Minibinder design against a DUF697 domain-containing protein from Verrucomicrobiota

Target sequence: MLVNPVDATAIATCAASRKVIVQHSVLVAGASLIRIPLADSLTVTAVQLAMFRALARLHRRPEDDRELSAVLASIGGGMLSFLIGRSGPALAFKTAALAIPVVGPLVRYGAGPALMAGYTWVLGEAFRRHFAAGGSTRDFTVKRFREIARDLMPQGSLG

Starting binder: SKKEKKRKALEEALEYVDFFKRINRQMYKEAGGNKEVVEAIYKKNMKALEAVEKEFKKELKKL

The predicted pose of the binder on its target:
């Protein structure tokens, strides 16, 4: 079966990108299981930056650590920004968890790695979709991330 | 009402947890490398998410 060379390249880039995303998300899960949450934020950020660098390379974008770090920081990479942010999904989770005293420890000592890994996956997939649509690293703003992530995550009630 | 706001927050939080459960399943299916280590991470993560889910559902029933 003959495949259009452009289509074959896009398929290969998507497959390689998905592998990078899953590999780094699993690594975040593993790293978070053995660390105190605050001490692990630097490790999670480093893994997420490495993921962004690999995705930029796969999509033939500059691998400028300063630019990639700035984008990651701008979007609130890392678990603490995501979990303590005031976005709809994070706020709903936080509000519900605060109402139930036992849930805080369950998250801190149990569910945290799963949440951090899932967030890393969302970050990577949003970045991948942005590049696949022709976007540049500079154009990957908080607004752009939220647009893509809305399709990937459960949406809150529209009040 | 406070009761309605709490109900909506719990329902949204449950959807949030369910999303992360789906993500963890996908990561396990697609993960390469040491299957024994990946399976252990997956099982631990799912058990932890289910514990949180159980507590949210329990609280929702009170409403």
């Amino acid at each position: 079966m003959l495949v259009n060379p452009v289509d074959a390249t896009a398929i290969a880039t998507c497959a390689a990108s998905r592998k990078v995303i899953v590999q780094h998300s699993v690594l975040v899960a593993g790293a978070s299981l053995i660390r105190i949450p605050l001490a692990d934020s630097l490790t999670v950020t480093a893994v997420q930056l490495a993921m962004f660098r690999a995705l930029a390379r796969l999509h033939r974008r500059p691998e400028d650590d300063r630019e990639l770090s700035a984008v990651l920081a701008s979007i609130g990479g890392g678990m603490l920004s995501f979990l303590i942010g005031r976005s709809g999904p994070a706020l709903a989770f936080k509000t519900a968890a605060l109402a139930i005293p036992v849930v805080g420890p369950l998250v801190r000592y149990g569910a945290g790695p799963a949440l951090m890994a899932g967030y890393t996956w969302v970050l990577g997939e949003a970045f991948r979709r942005h590049f696949a649509a022709g976007g540049s690293t500079r154009d990957f703003t908080v607004k752009r991330f939220r647009e893509i992530a809305r399709d990937l995550m459960p949406q809150g009630s529209l009040g | 009402s406070k009761k309605e706001k709490k109900r909506k927050a719990l329902e949204e939080a449950l959807e949030y947890v369910d999303f992360f459960k789906r993500i963890n399943r996908q990561m396990y299916k697609e993960a390469g490398g040491n299957k024994e280590v990946v399976e252990a991470i997956y099982k631990k993560n799912m058990k932890a998410l289910e514990a949180v889910e159980k507590e949210f559902k329990k609280e929702l029933k009170k409403l």

All structures and binding outcomes were computed with a model, and none was measured.

1. The first variant combined Leu10Phe and Ala13Ser in the starting binder. Leu10 had grazed target Ala96 and Ile100, and Ala13 had packed against target Phe93. By the model, the variant was far less likely to bind, and no reliable pose emerged. Added bulk or a hydroxyl beside this nonpolar patch may have been responsible.

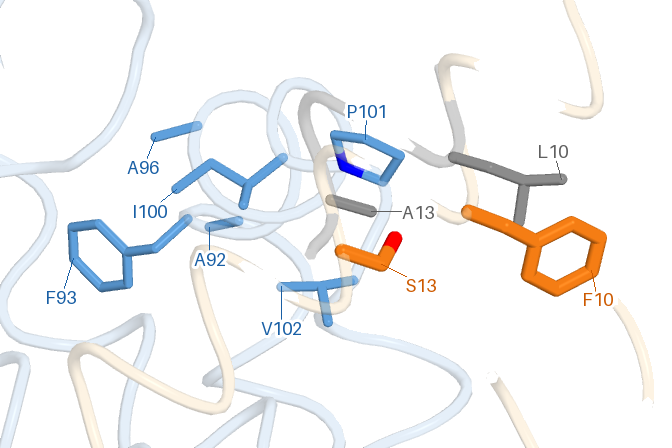
Leu10Phe and Ala13Ser near target Phe93, Ala96 and Ile100, with old side chains gray, new ones orange and target residues blue. Dashes in these pictures mark polar contacts in a single prediction; some don't hold up in repeat predictions, and the text doesn't count them.

2. Ile23Met and Phe56Tyr replaced residues that lay against target Gly118 and Trp121, and target Phe93, Ala96, Ala97, Ile100 and Val103, respectively. Predicted affinity was essentially unchanged, and the baseline stayed. Met23 kept only Trp121, while Tyr56 hydrogen-bonded to the target Val102 backbone and touched Pro105. The binder shifted from target Phe93 toward Pro101, apparently an even trade.

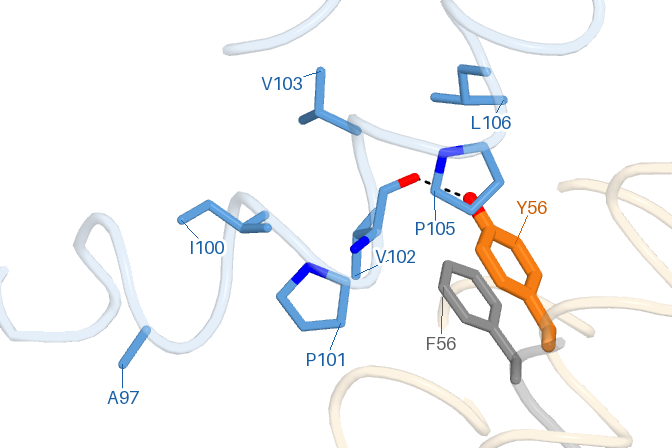
Phe56Tyr with target Ile100, Val102, Val103 and Pro105.

3. Glu15Ala, Ala31Arg and Asn45Asp came together. Glu15 had brushed target Pro154, Ala31 had brushed target Val22 and Val26, and Asn45 had rested on target Ala114. The variant scored far below the baseline and could not be placed with confidence. Burying a charge against Ala114 could be costly, though no mutation was isolated.

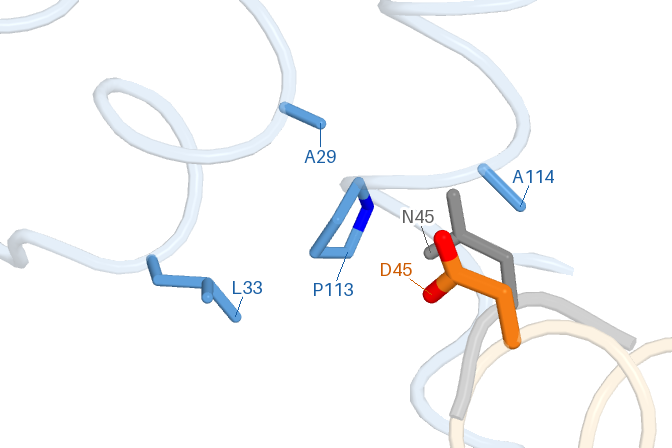
Asn45Asp with target Leu33, Pro113 and Ala114.

4. Ala13Gly alone removed the methyl group that met target Phe93. This variant was predicted to bind worse. Gly13 made no lasting target contact, so the cost probably came from lost packing, a less stable first helix, or both.

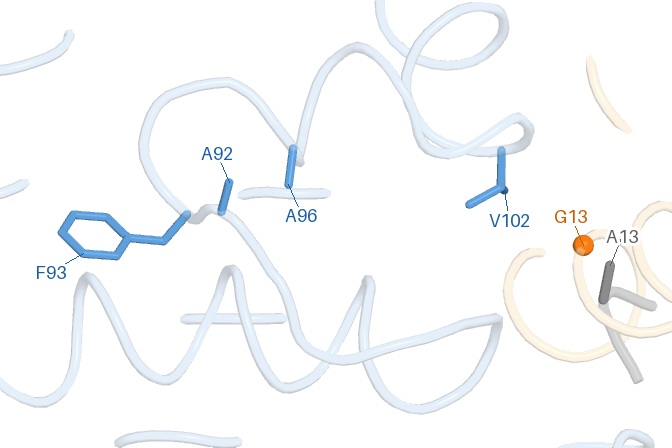
Ala13Gly with target Ala92, Phe93 and Ala96.

5. Ala9Phe and Ala31Tyr enlarged residues that only skimmed the target, at Ala92 and Ala96 and at Val22 and Val26, while Leu49Ile altered a contact with target Ala114. The combination was inferior by the score. In a shifted pose, Phe9 reached target Val102, Tyr31 packed on Val22 and Val26, and Ile49 kept Ala114. Binder Glu12 and Tyr16 lost contacts, which the new rings apparently did not repay.

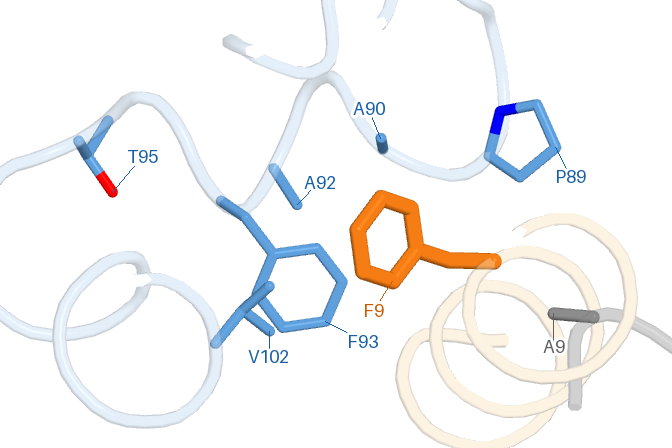
Ala9Phe with target Ala92, Phe93 and Val102.

6. Glu55Asp and Glu59Gln changed two acids that lay against nonpolar target residues, Glu55 on Val102 and Val103, and Glu59 on Ile100. Predicted affinity increased, and this variant became the baseline. Asp55 formed a salt bridge with target Arg108 and packed on Pro105 and Tyr109, while Gln59 hydrogen-bonded to the target Pro101 backbone. The binder again moved off target Phe93, bringing its Ala13 onto Val102. Similar shifts had brought no gain before, so the new polar pairings were the likelier cause.

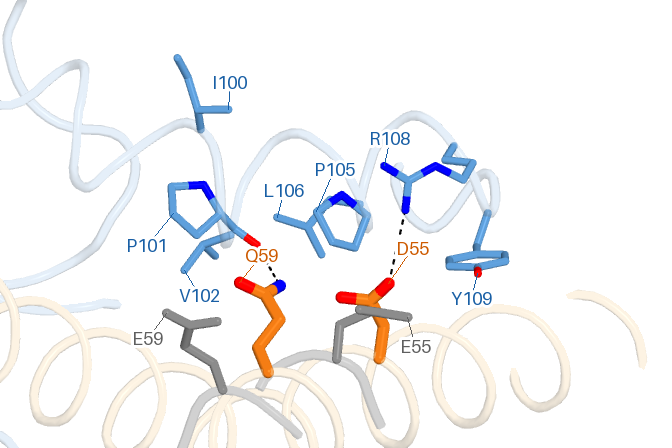
Glu55Asp and Glu59Gln with target Pro101, Pro105, Arg108 and Tyr109.

7. The next mutations were Glu12Asp, Glu30Asp and Phe56Trp. Glu12 had grazed target Ile84, Glu30 had paired with target Arg18 and touched Val22, and Phe56 now sat on target Val102 and Pro105. The model rated binding less likely. Asp12 had no stable contact and Asp30 lost the salt bridge, while Trp56 added target Leu106 and a hydrogen bond to the Val102 backbone. Shorter reach or the larger ring could have been at fault.

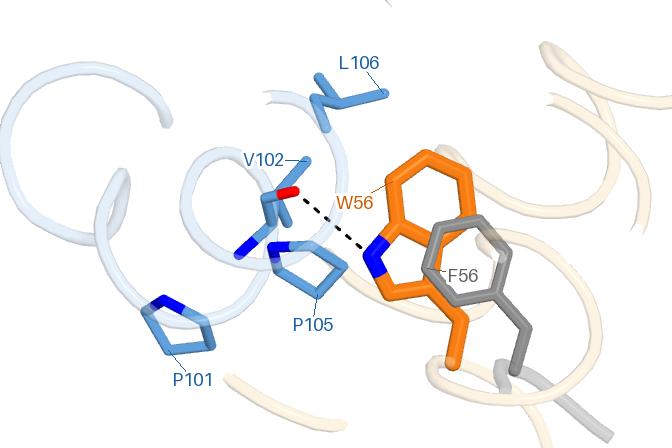
Phe56Trp with target Val102, Pro105 and Leu106.

8. Glu12Asp was next paired with Phe56Leu, changing the same contacts at target Ile84 and at Val102 and Pro105. The variant scored level with the baseline and was not kept. Asp12 found a salt bridge with target Arg86, whereas Leu56 made only glancing contacts. Either the effects cancelled or neither mattered much.

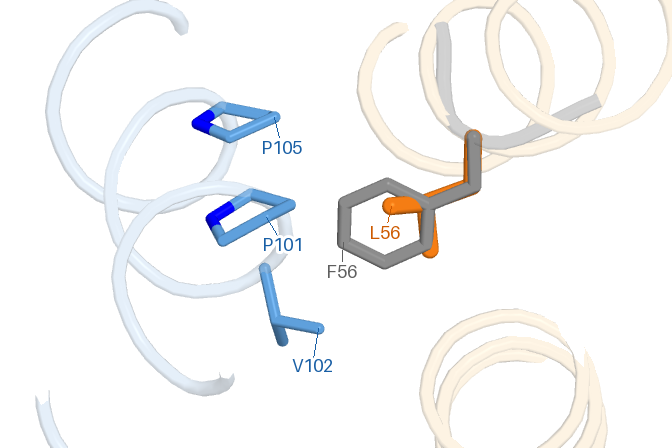
Phe56Leu with target Pro101, Val102 and Pro105.

9. Asn45Leu, Ala51Gly and Phe56Tyr altered residues resting on target Ala114, on Tyr109, and on Val102 and Pro105, respectively. This variant was predicted to bind better, and all three were carried forward. Leu45 spread across target Leu33, Pro113 and Ala114, Gly51 largely gave up Tyr109, and Tyr56 hydrogen-bonded to the Val102 backbone. Leucine plausibly suited its nonpolar patch better than an amide, but the credit could not be divided.

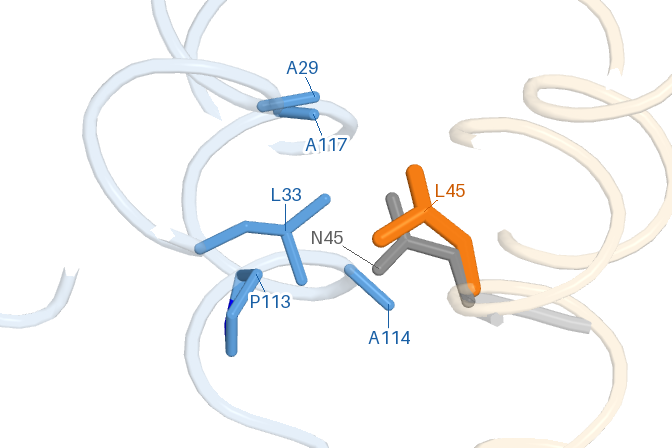
Asn45Leu with target Leu33, Pro113 and Ala114.

10. Glu12Arg, Met27Phe and Glu30Tyr followed. Glu12 had skimmed target Ile84 and Gly85, Met27 had packed on target Ser25, Val26 and Trp121, and Glu30 had held the bridge to target Arg18. Predicted affinity decreased sharply. Phe27 added target Ala117, but Arg12 made only faint contacts and Tyr30 kept just Val22. Binder Lys6, Leu10 and Ala13 also left target Pro101 and Val102. Losing the acid at 30 may have contributed.

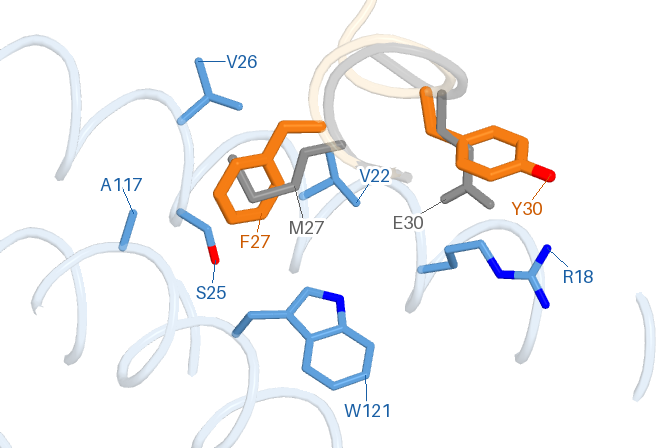
Met27Phe and Glu30Tyr with target Arg18, Val22, Val26 and Trp121.

11. Gln26Ile replaced a residue that only brushed target Arg18. It proved superior by the score and joined the baseline. Ile26 touched target Arg18, Val22 and Trp121 only lightly, which hardly explained the gain. Elsewhere, binder Glu12 gained a hydrogen bond to target Ser87, and Tyr16 one to the target Leu83 backbone, suggesting a better-seated first helix.

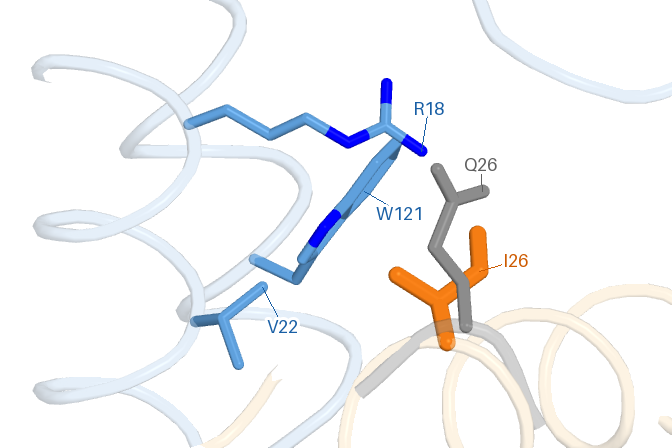
Gln26Ile with target Arg18, Val22 and Trp121.

12. Leu10Met, Glu30Arg and Tyr56Trp changed the partners of target Pro101, of Arg18 and Val22, and of Val102 and Pro105, respectively. The variant scored below the baseline. Met10 moved to target Ile100, and Trp56 kept the backbone hydrogen bond while adding Leu106. Arg30 placed a positive charge beside target Arg18, probably a repulsive pairing, although tryptophan at 56 was also suspect, as in variant 7.

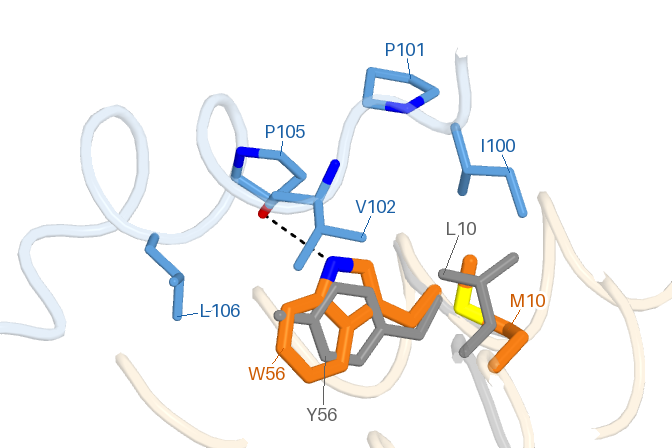
Leu10Met and Tyr56Trp with target Ile100, Pro101, Val102 and Leu106.

13. Glu30Leu, made alone, replaced the acid that paired with target Arg18 and lay on Val22. The model predicted much worse binding. Leu30 retained Val22 but could not complement the arginine, and binder Leu10 lost target Pro101. Nonpolar packing apparently could not substitute for a charged side chain here.

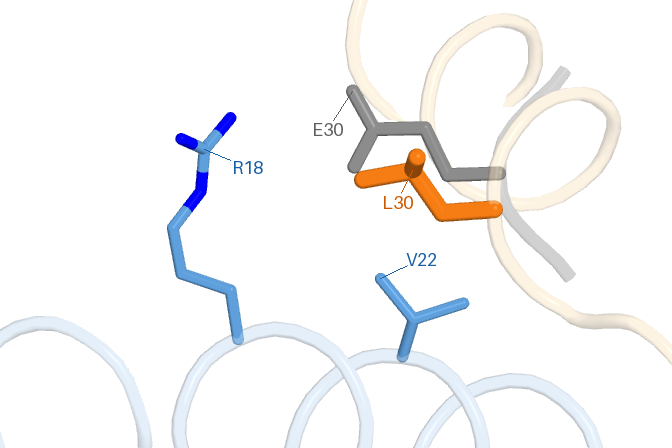
Glu30Leu with target Arg18 and Val22.

14. Glu30Asp shortened the partner of target Arg18, and Tyr56Leu removed the ring and hydroxyl that engaged target Val102 and Pro105. Predicted affinity held about steady, and the baseline was retained. Asp30 touched Val22 without a salt bridge, and Leu56 only grazed the target. A nearby negative charge may therefore have sufficed at 30, and the hydrogen bond at 56 appeared dispensable.

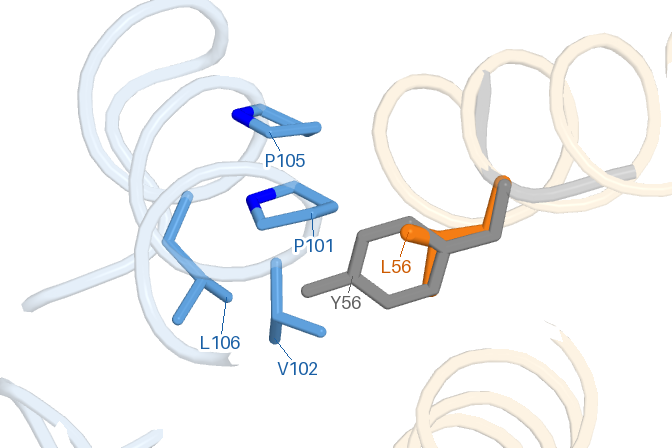
Tyr56Leu with target Pro101, Val102 and Pro105.

15. Lys44Trp and Gly51Ile added bulk where Lys44 had lain on target Leu33 and Gly51 had skimmed target Tyr109. The variant was far inferior by the score. Trp44 still touched only Leu33, and Ile51 found no stable partner. Binder Lys6 and Leu10 lost target Pro101, and Glu12 lost its bond to Ser87, suggesting that the larger residues disturbed the fit.

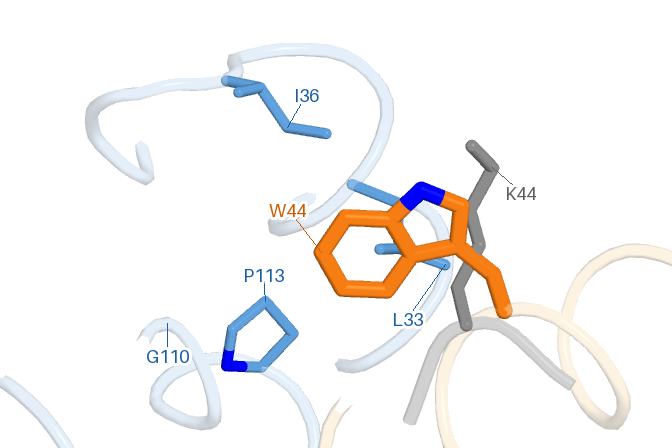
Lys44Trp with target Leu33, Ile36 and Pro113.

16. Ile23Phe put a ring where isoleucine had packed on target Gly118 and Trp121. Predicted affinity fell. Phe23 kept both contacts and added target Ala117, but the hydrogen bonds from binder Glu12 and Tyr16 to target Ser87 and Leu83 disappeared. The ring may have nudged the first helix out of place.

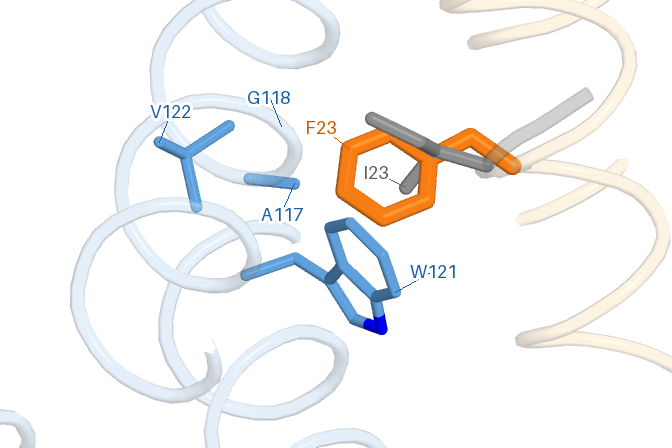
Ile23Phe with target Ala117, Gly118 and Trp121.

Variant 11 was the best overall, carrying Gln26Ile, Asn45Leu, Ala51Gly, Glu55Asp, Phe56Tyr and Glu59Gln. It was predicted to bind far better than the start, with a confidently modelled interface.

Final binder: SKKEKKRKALEEALEYVDFFKRINRIMYKEAGGNKEVVEAIYKKLMKALEGVEKDYKKQLKKL

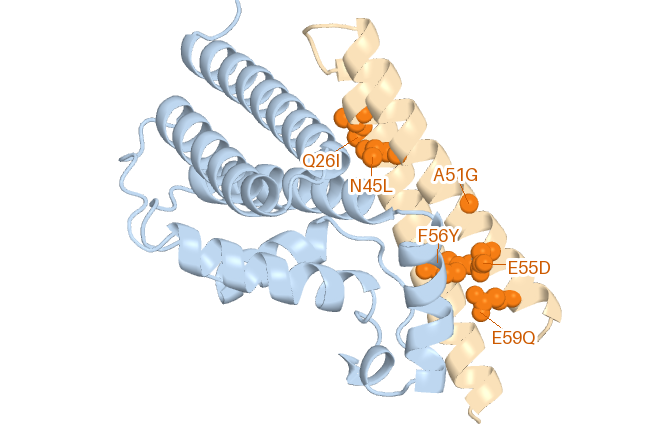
The final complex, with the target pale blue, the binder pale orange and side chains that differ from the start as orange spheres.

The predictions favored a nonpolar core of moderate bulk. Binder Phe19 and Phe20, never varied, covered target Leu83, Leu115, Gly118, Val122, Met153 and Pro154. Ile23 suited target Gly118 and Trp121, Met27 lay on Ser25, Val26 and Ala117, and Leu45 and Leu49 covered the patch around Ala114. Isoleucine was preferred to glutamine at binder position 26, and alanine to glycine at 13 in the starting pose.

Around this core, the model favored an acid at binder position 30 near target Arg18, and Asp55 together with Gln59 for target Arg108 and the Pro101 backbone. Binder Glu12 and Tyr16 supplied hydrogen bonds to target Ser87 and Leu83, and position 56 appeared to tolerate tyrosine, phenylalanine or leucine. The clearest substitutions to avoid were leucine at 30 and phenylalanine at 23. Arginine or tyrosine at 30, aspartate at 45, tryptophan at 56 and added bulk at 44 and 51 were also disfavored, though only tested alongside other mutations.